# An antibody Fv against DNA gyrase subunit A, substitution by substitution

The starting design is an antibody Fv that sits across a largely helical surface of DNA gyrase subunit A from Micrococcaceae. All structures and outcomes here come from computation on the interface, with nothing measured by experiment.

Target sequence: MHESELQTKQEMMILEALVQAIDRREEVFDAIGSSENLDEANLRVSQLLGVGENCGRAVLDMQARRFTRDQRQILALHLEELRSKLSRAQ

Starting design: VH: QVQLVQSGAEVKKPGASVKVSCKASGYTFTSYNMNWVRQAPGQGLEWMGNINPGNGNTNYNEKFKNRVTMTRDTSTSTVYMELSSLRSEDTAVYYCARSGFLGFDYWGQGTLVTVSS VL: DIVMTQSPDSLAVSLGERATINCKSSQSLYLLVNDKNYLTWYQQKPGQPPKLLIYWASTRHSGVPDRFSGSGSGTDFTLTISSLQAEDVAVYYCQNLGPENSTFGGGTKVEIK

Binder residues carry the prefix H: for the heavy chain or L: for the light chain, and target residues have none. Numbering runs sequentially along each chain.

At the centre, H:Phe101 of CDR-H3 rests against Leu38, Asp39, Asn42, Arg57 and Leu60. CDR-H1 lies by Asn37, Asp39 and Glu40, while CDR-L1 and CDR-L2 gather around Asp61. CDR-L3 reaches Asn54 and the helix bearing Gln10, Met13 and Ile14. Each variant is made from, and compared with, the best design so far, called the incumbent.

## The tyrosines of CDR-H1 and CDR-L1

The first variant combines H:Y32F with L:Y38N, and its predicted affinity is far lower. In the incumbent, H:Tyr32 hydrogen-bonds to Asn37 and Asp39, while L:Tyr38 lies against Arg57 and Asp61 and hydrogen-bonds to the latter. Phenylalanine lacks the hydroxyl, and asparagine has neither the ring nor the reach. The variant cannot be placed reliably on the target, and either loss could be responsible.

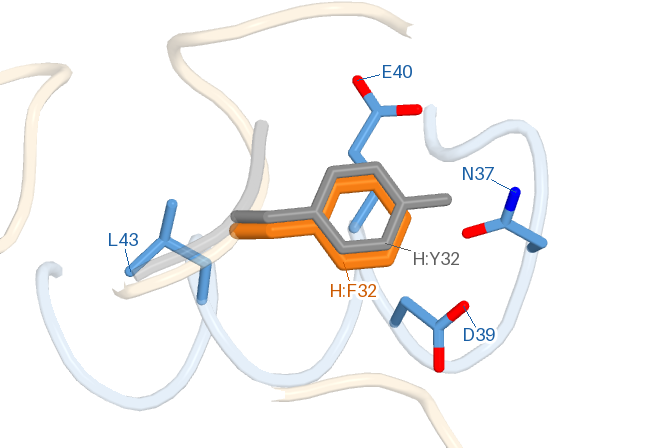
H:Y32F is overlaid on the incumbent's pose near Asn37 and Asp39, with the old side chain gray, the new one orange and target residues blue. These views use one predicted model apiece and draw its polar contacts as dashes; the description keeps to bonds found in a majority of the models.

H:Y32D with L:Y38H scores far below the incumbent, again without a dependable pose. Aspartate would bring a negative charge close to Asp39 and Glu40, and histidine may be too short to reproduce the tyrosine's bond to Asp61.

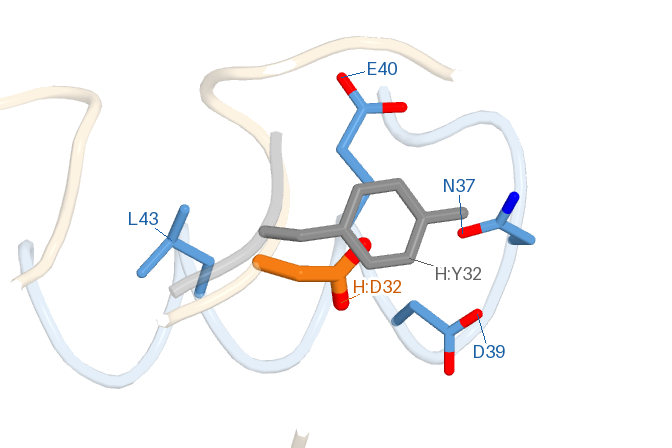
H:Y32D is laid onto the incumbent's pose beside Asn37, Asp39 and Glu40.

## The tip of CDR-H3

With H:G100Q and H:F101M, computed binding goes down sharply. The backbones of H:Gly100 and H:Phe101 both hydrogen-bond to Arg57, and that of H:Phe101 also bonds to Asp39. The new contacts are uncertain, but adding a side chain at the glycine could distort this arrangement, and flexible methionine may fill the ring's site poorly.

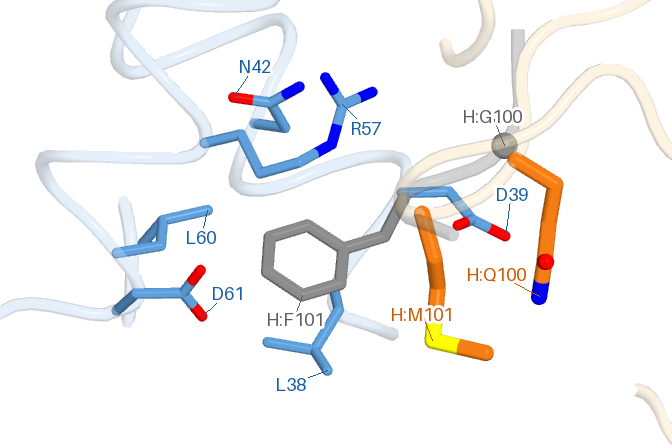
H:G100Q and H:F101M are superimposed on the incumbent's pose among Leu38, Asp39, Arg57 and Leu60.

Pairing H:T30L in CDR-H1 with H:G100R gives a much poorer predicted binder. The original H:Thr30 only grazes Leu43, so suspicion falls on the glycine's replacement, which would put a bulky positive group near Arg57. No trustworthy pose emerges to confirm this, and the starting design remains the incumbent.

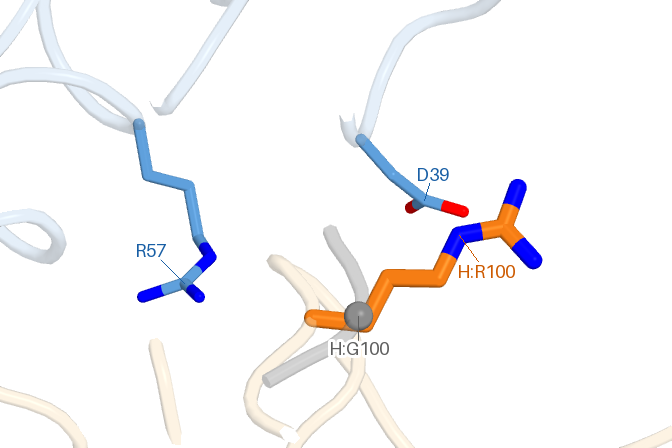
H:G100R is shown on the incumbent's pose with Asp39 and Arg57.

## CDR-L3 and the helix bearing Gln10

L:P99T together with L:E100D is expected to enhance affinity. L:Pro99 contacts Gln10, Met13 and Ile14, whereas threonine keeps only Gln10. L:Glu100 leans on Met13, whereas the shorter aspartate just brushes the target. Elsewhere, the L:Leu97 backbone gains a hydrogen bond to Arg57, although the bonds from H:Tyr32 to Asp39 and L:Ser102 to Asn54 disappear. These exchanges do not clearly explain the gain; removing proline may let the loop settle differently. Both substitutions are carried forward.

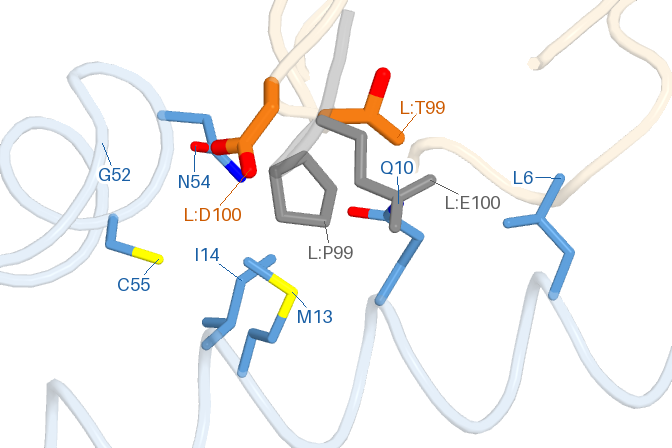
L:P99T and L:E100D appear with Gln10, Met13, Ile14 and Asn54.

Adding L:L32S and L:G98Y makes predicted affinity higher. L:Tyr98 retains the glycine's backbone hydrogen bond to Asn54 and lays its ring against Gln10 and Ile14. In CDR-L1, L:Ser32 lightly touches Arg66, where leucine has no persistent contact. The added packing is the likelier cause, though the two effects are not separated. This variant becomes the incumbent.

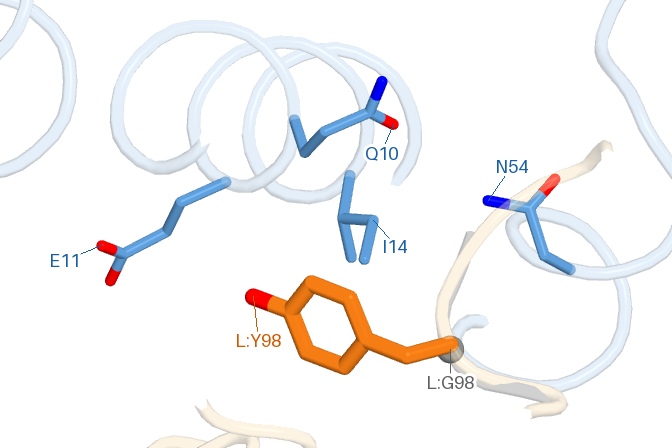
L:G98Y is drawn with Gln10, Glu11, Ile14 and Asn54.

## CDR-H3 and its acidic neighbours

The variant with H:S99Y and H:F101R scores far below the incumbent. Tyrosine trades the serine's hydrogen bond to Glu53 for bonds to that residue's backbone and to Asn54. Arginine forms a salt bridge with Asp61 but gives up the phenylalanine's packing against Asp39, Asn42 and Leu60. The backbone bonds from H:Gly100 to Arg57 and L:Tyr98 to Asn54 also vanish. New polar contacts apparently cannot make up for a disturbed central fit.

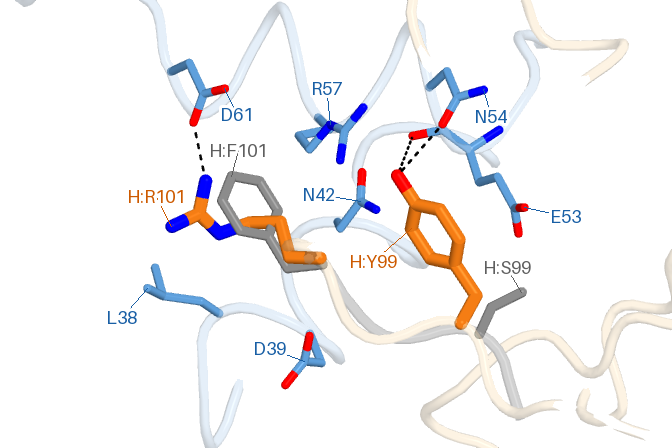
H:S99Y and H:F101R are shown among Leu38, Glu53, Asn54, Arg57 and Asp61.

H:F101S with L:Y98L is expected to reduce affinity greatly. Serine preserves the backbone bonds and adds a hydrogen bond to Asp39, but of the ring's packing partners it keeps only Leu38. L:Leu98 holds on to Ile14 and Asn54 while losing Gln10. Both substitutions remove an aromatic ring, so lost surface coverage is a plausible cause.

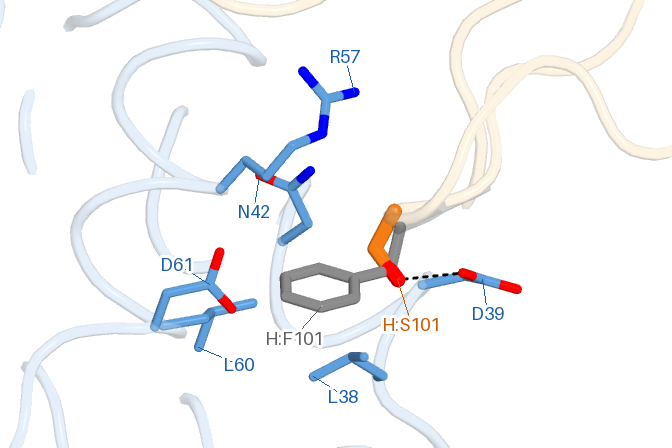
H:F101S is seen with Leu38, Asp39, Asn42, Arg57 and Leu60.

With H:D105S and L:N101P, computed binding goes up. H:Asp105 sits near Asp39, another negative charge, and neutral serine presumably relieves the repulsion without making a lasting contact itself. Position L:101 stays off the target before and after, although proline may stiffen CDR-L3, where L:Asp100 now rests against Asn54. H:Phe101 also shifts its packing from Asp39 to Asp61. Both substitutions join the incumbent.

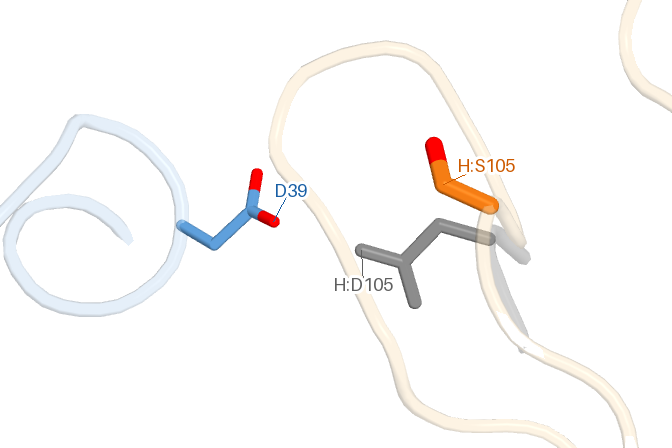
H:D105S is displayed with Asp39.

## CDR-H1 and the light-chain loops

H:Y32S with L:L97I leaves predicted affinity about the same. Serine surrenders the tyrosine's hydrogen bond to Asn37 and its packing on Asn37, Asp39 and Glu40. Isoleucine, like leucine, holds Arg57 through both backbone and side chain. The incumbent stays. This tolerance at H:32 suggests that L:Tyr38 is the costlier loss in the first two variants, though the replacements and backgrounds differ.

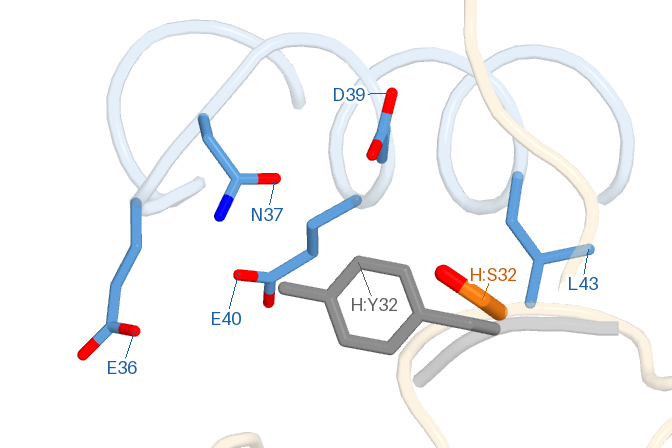
H:Y32S is pictured near Asn37, Asp39, Glu40 and Leu43.

The combination of L:N34V and L:W56H scores roughly level with the incumbent and is not kept. Valine loses the asparagine's hydrogen bond to the Ala58 backbone but lies against Met62 as well as Asp61. In CDR-L2, histidine replaces the tryptophan's packing on Asp61 with a hydrogen bond. The gains and losses may simply balance.

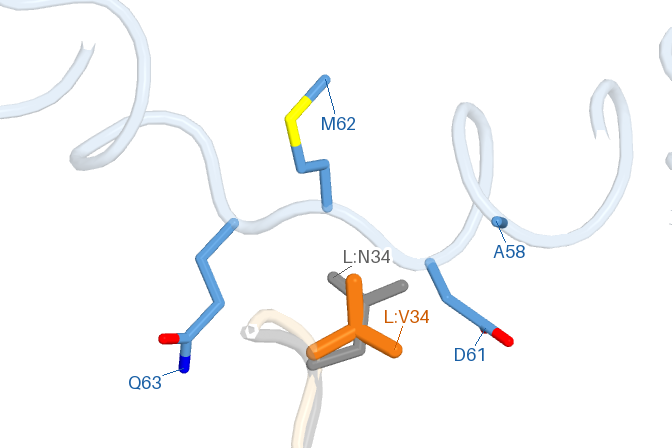
L:N34V appears beside Ala58, Asp61, Met62 and Gln63.

For L:S32K with L:D100T, computed binding is essentially unchanged. Lysine finds no stable partner, where serine only skims Arg66 and His78. Threonine exchanges the aspartate's packing against Gly52 and Asn54 for a hydrogen bond to Asn54. Both positions seem to accept different polar side chains, and neither substitution is retained.

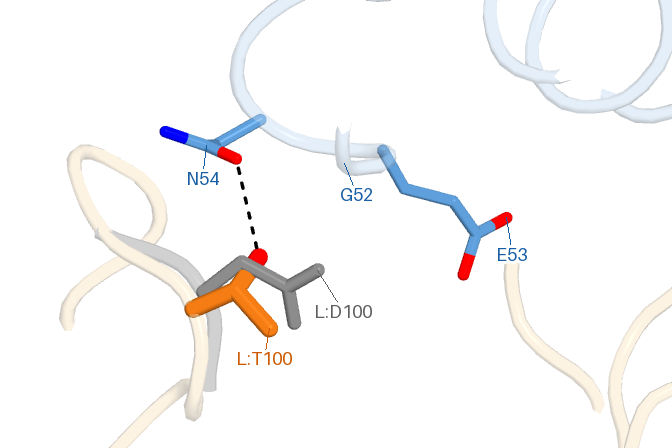
L:D100T is drawn alongside Gly52, Glu53 and Asn54.

L:N34K with L:L97Q yields a far poorer predicted binder. The model finds no convincing placement for it, so any explanation is tentative. Lysine might seem suited to Asp61, but it could be too long for the spot where asparagine bonds to Ala58. Glutamine, meanwhile, puts a polar amide where leucine offers Arg57 a nonpolar surface.

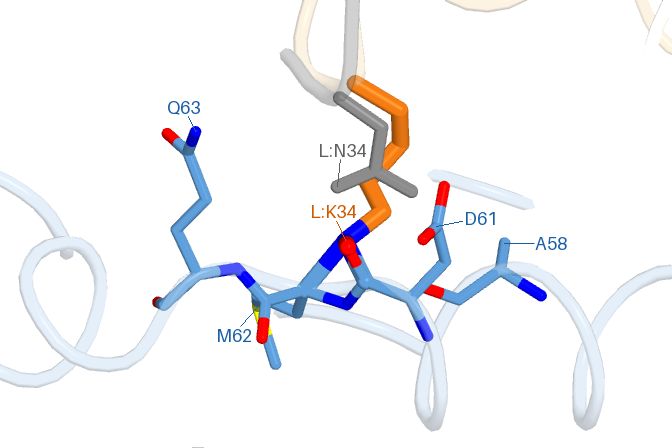
L:N34K is overlaid on the incumbent's pose near Ala58, Asp61 and Met62.

## Both CDR3 loops around Asn54 and Arg57

When H:G100Q accompanies L:Y98L, predicted affinity is far lower. Glutamine touches Asp39, but the glycine's backbone bond to Arg57 is gone. Leucine keeps the tyrosine's contacts with Ile14 and Asn54. Every variant replacing H:Gly100 fares very badly, which suggests a need for glycine's small size or flexibility, although a cost from L:Y98L cannot be excluded.

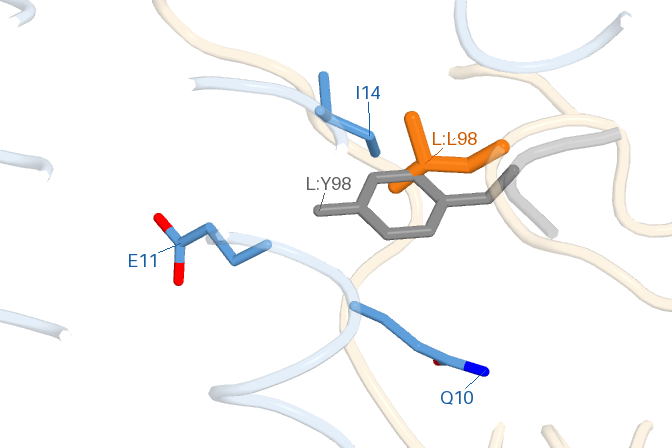
L:Y98L is shown with Gln10, Glu11 and Ile14.

L:L97A plus L:Y98F is expected to reduce affinity. Alanine maintains the backbone bond to Arg57 but loses the leucine's packing there, while phenylalanine preserves the contacts with Ile14 and Asn54. The shortened side chain at L:97 is the more visible loss, though the missing hydroxyl may also matter.

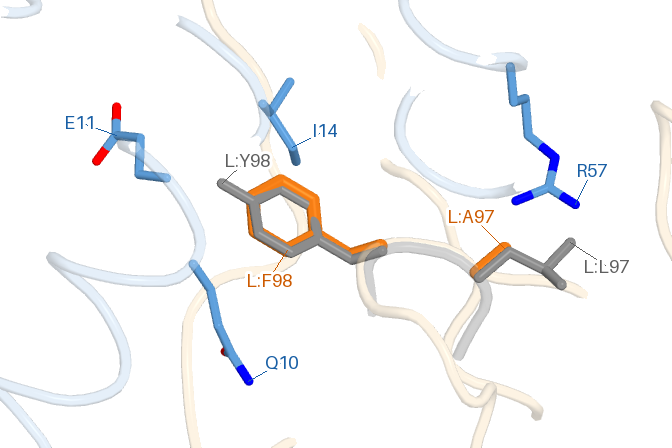
L:L97A and L:Y98F are seen with Gln10, Ile14 and Arg57.

H:S99A with L:D100N makes a comparable predicted binder and does not displace the incumbent. Alanine drops the serine's hydrogen bond to Glu53, and asparagine sits against Gly52 and Asn54 just as aspartate does. Neither that bond nor the charge at L:100 appears essential.

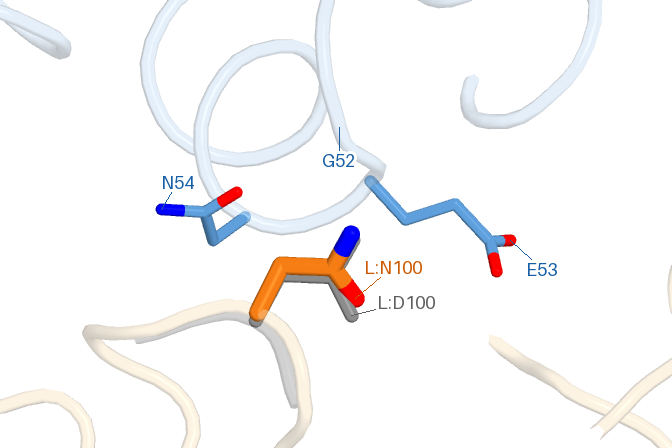
L:D100N is pictured next to Gly52, Glu53 and Asn54.

With L:L97G and L:Y98G, computed binding goes down. Both positions lose their packing and their backbone bonds, leaving only faint contact with Ile14, Asn54 and Arg57. The neighbouring L:Thr99 and L:Asp100 pick up hydrogen bonds around Glu53 and Asn54, but these seemingly cannot offset the missing side chains and a more flexible loop.

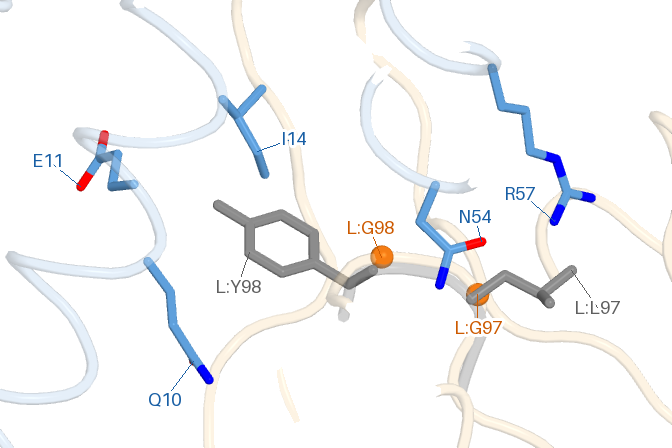
L:L97G and L:Y98G are displayed with Ile14, Asn54 and Arg57.

## The interface as a whole

The best design carries H:D105S, L:L32S, L:G98Y, L:P99T, L:E100D and L:N101P. Its predicted affinity is far higher than that of the starting design, and its interface is modelled with confidence. It includes salt bridges from two unchanged residues, H:Arg98 to Asp39 and L:Lys36 to Asp61.

Final design: VH: QVQLVQSGAEVKKPGASVKVSCKASGYTFTSYNMNWVRQAPGQGLEWMGNINPGNGNTNYNEKFKNRVTMTRDTSTSTVYMELSSLRSEDTAVYYCARSGFLGFSYWGQGTLVTVSS VL: DIVMTQSPDSLAVSLGERATINCKSSQSLYLSVNDKNYLTWYQQKPGQPPKLLIYWASTRHSGVPDRFSGSGSGTDFTLTISSLQAEDVAVYYCQNLYTDPSTFGGGTKVEIK

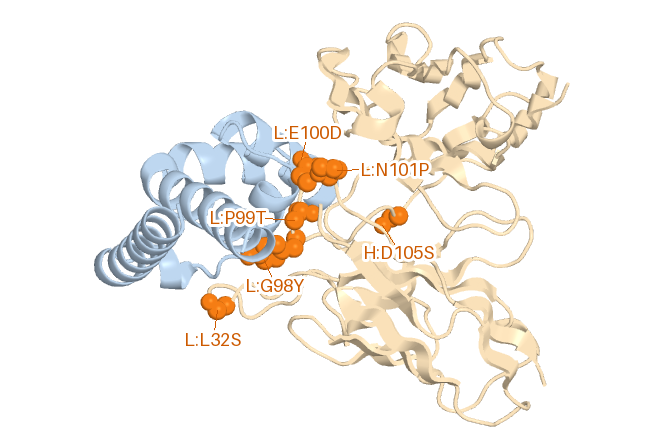
The whole final complex shows the target in pale blue and the binder in pale orange, with side chains that differ from the start as orange spheres.

Because the substitutions come in pairs, preferences at single positions are inferences. At the centre, the predictions favor glycine at H:100 and phenylalanine at H:101, which together supply backbone bonds to Arg57 and Asp39 and a ring against Leu38 and Leu60. They also favor tyrosine at L:38, spanning Arg57 and Asp61. In CDR-L3, they favor leucine or isoleucine at L:97 against Arg57 and tyrosine at L:98 over Ile14, in a loop with threonine at L:99 and proline at L:101. Near Asp39, a small neutral residue at H:105 appears preferable to an acid.

The predictions leave more freedom at H:32, H:99, L:32, L:56 and L:100, and they tolerate valine at L:34. They argue against negative charge near Asp39, bulk at H:100, removing the rings at H:101, L:38 or L:98, shrinking L:97, and combining lysine at L:34 with glutamine at L:97. On this surface, an extra hydrogen bond or salt bridge is not expected to repay the loss of close packing around Arg57.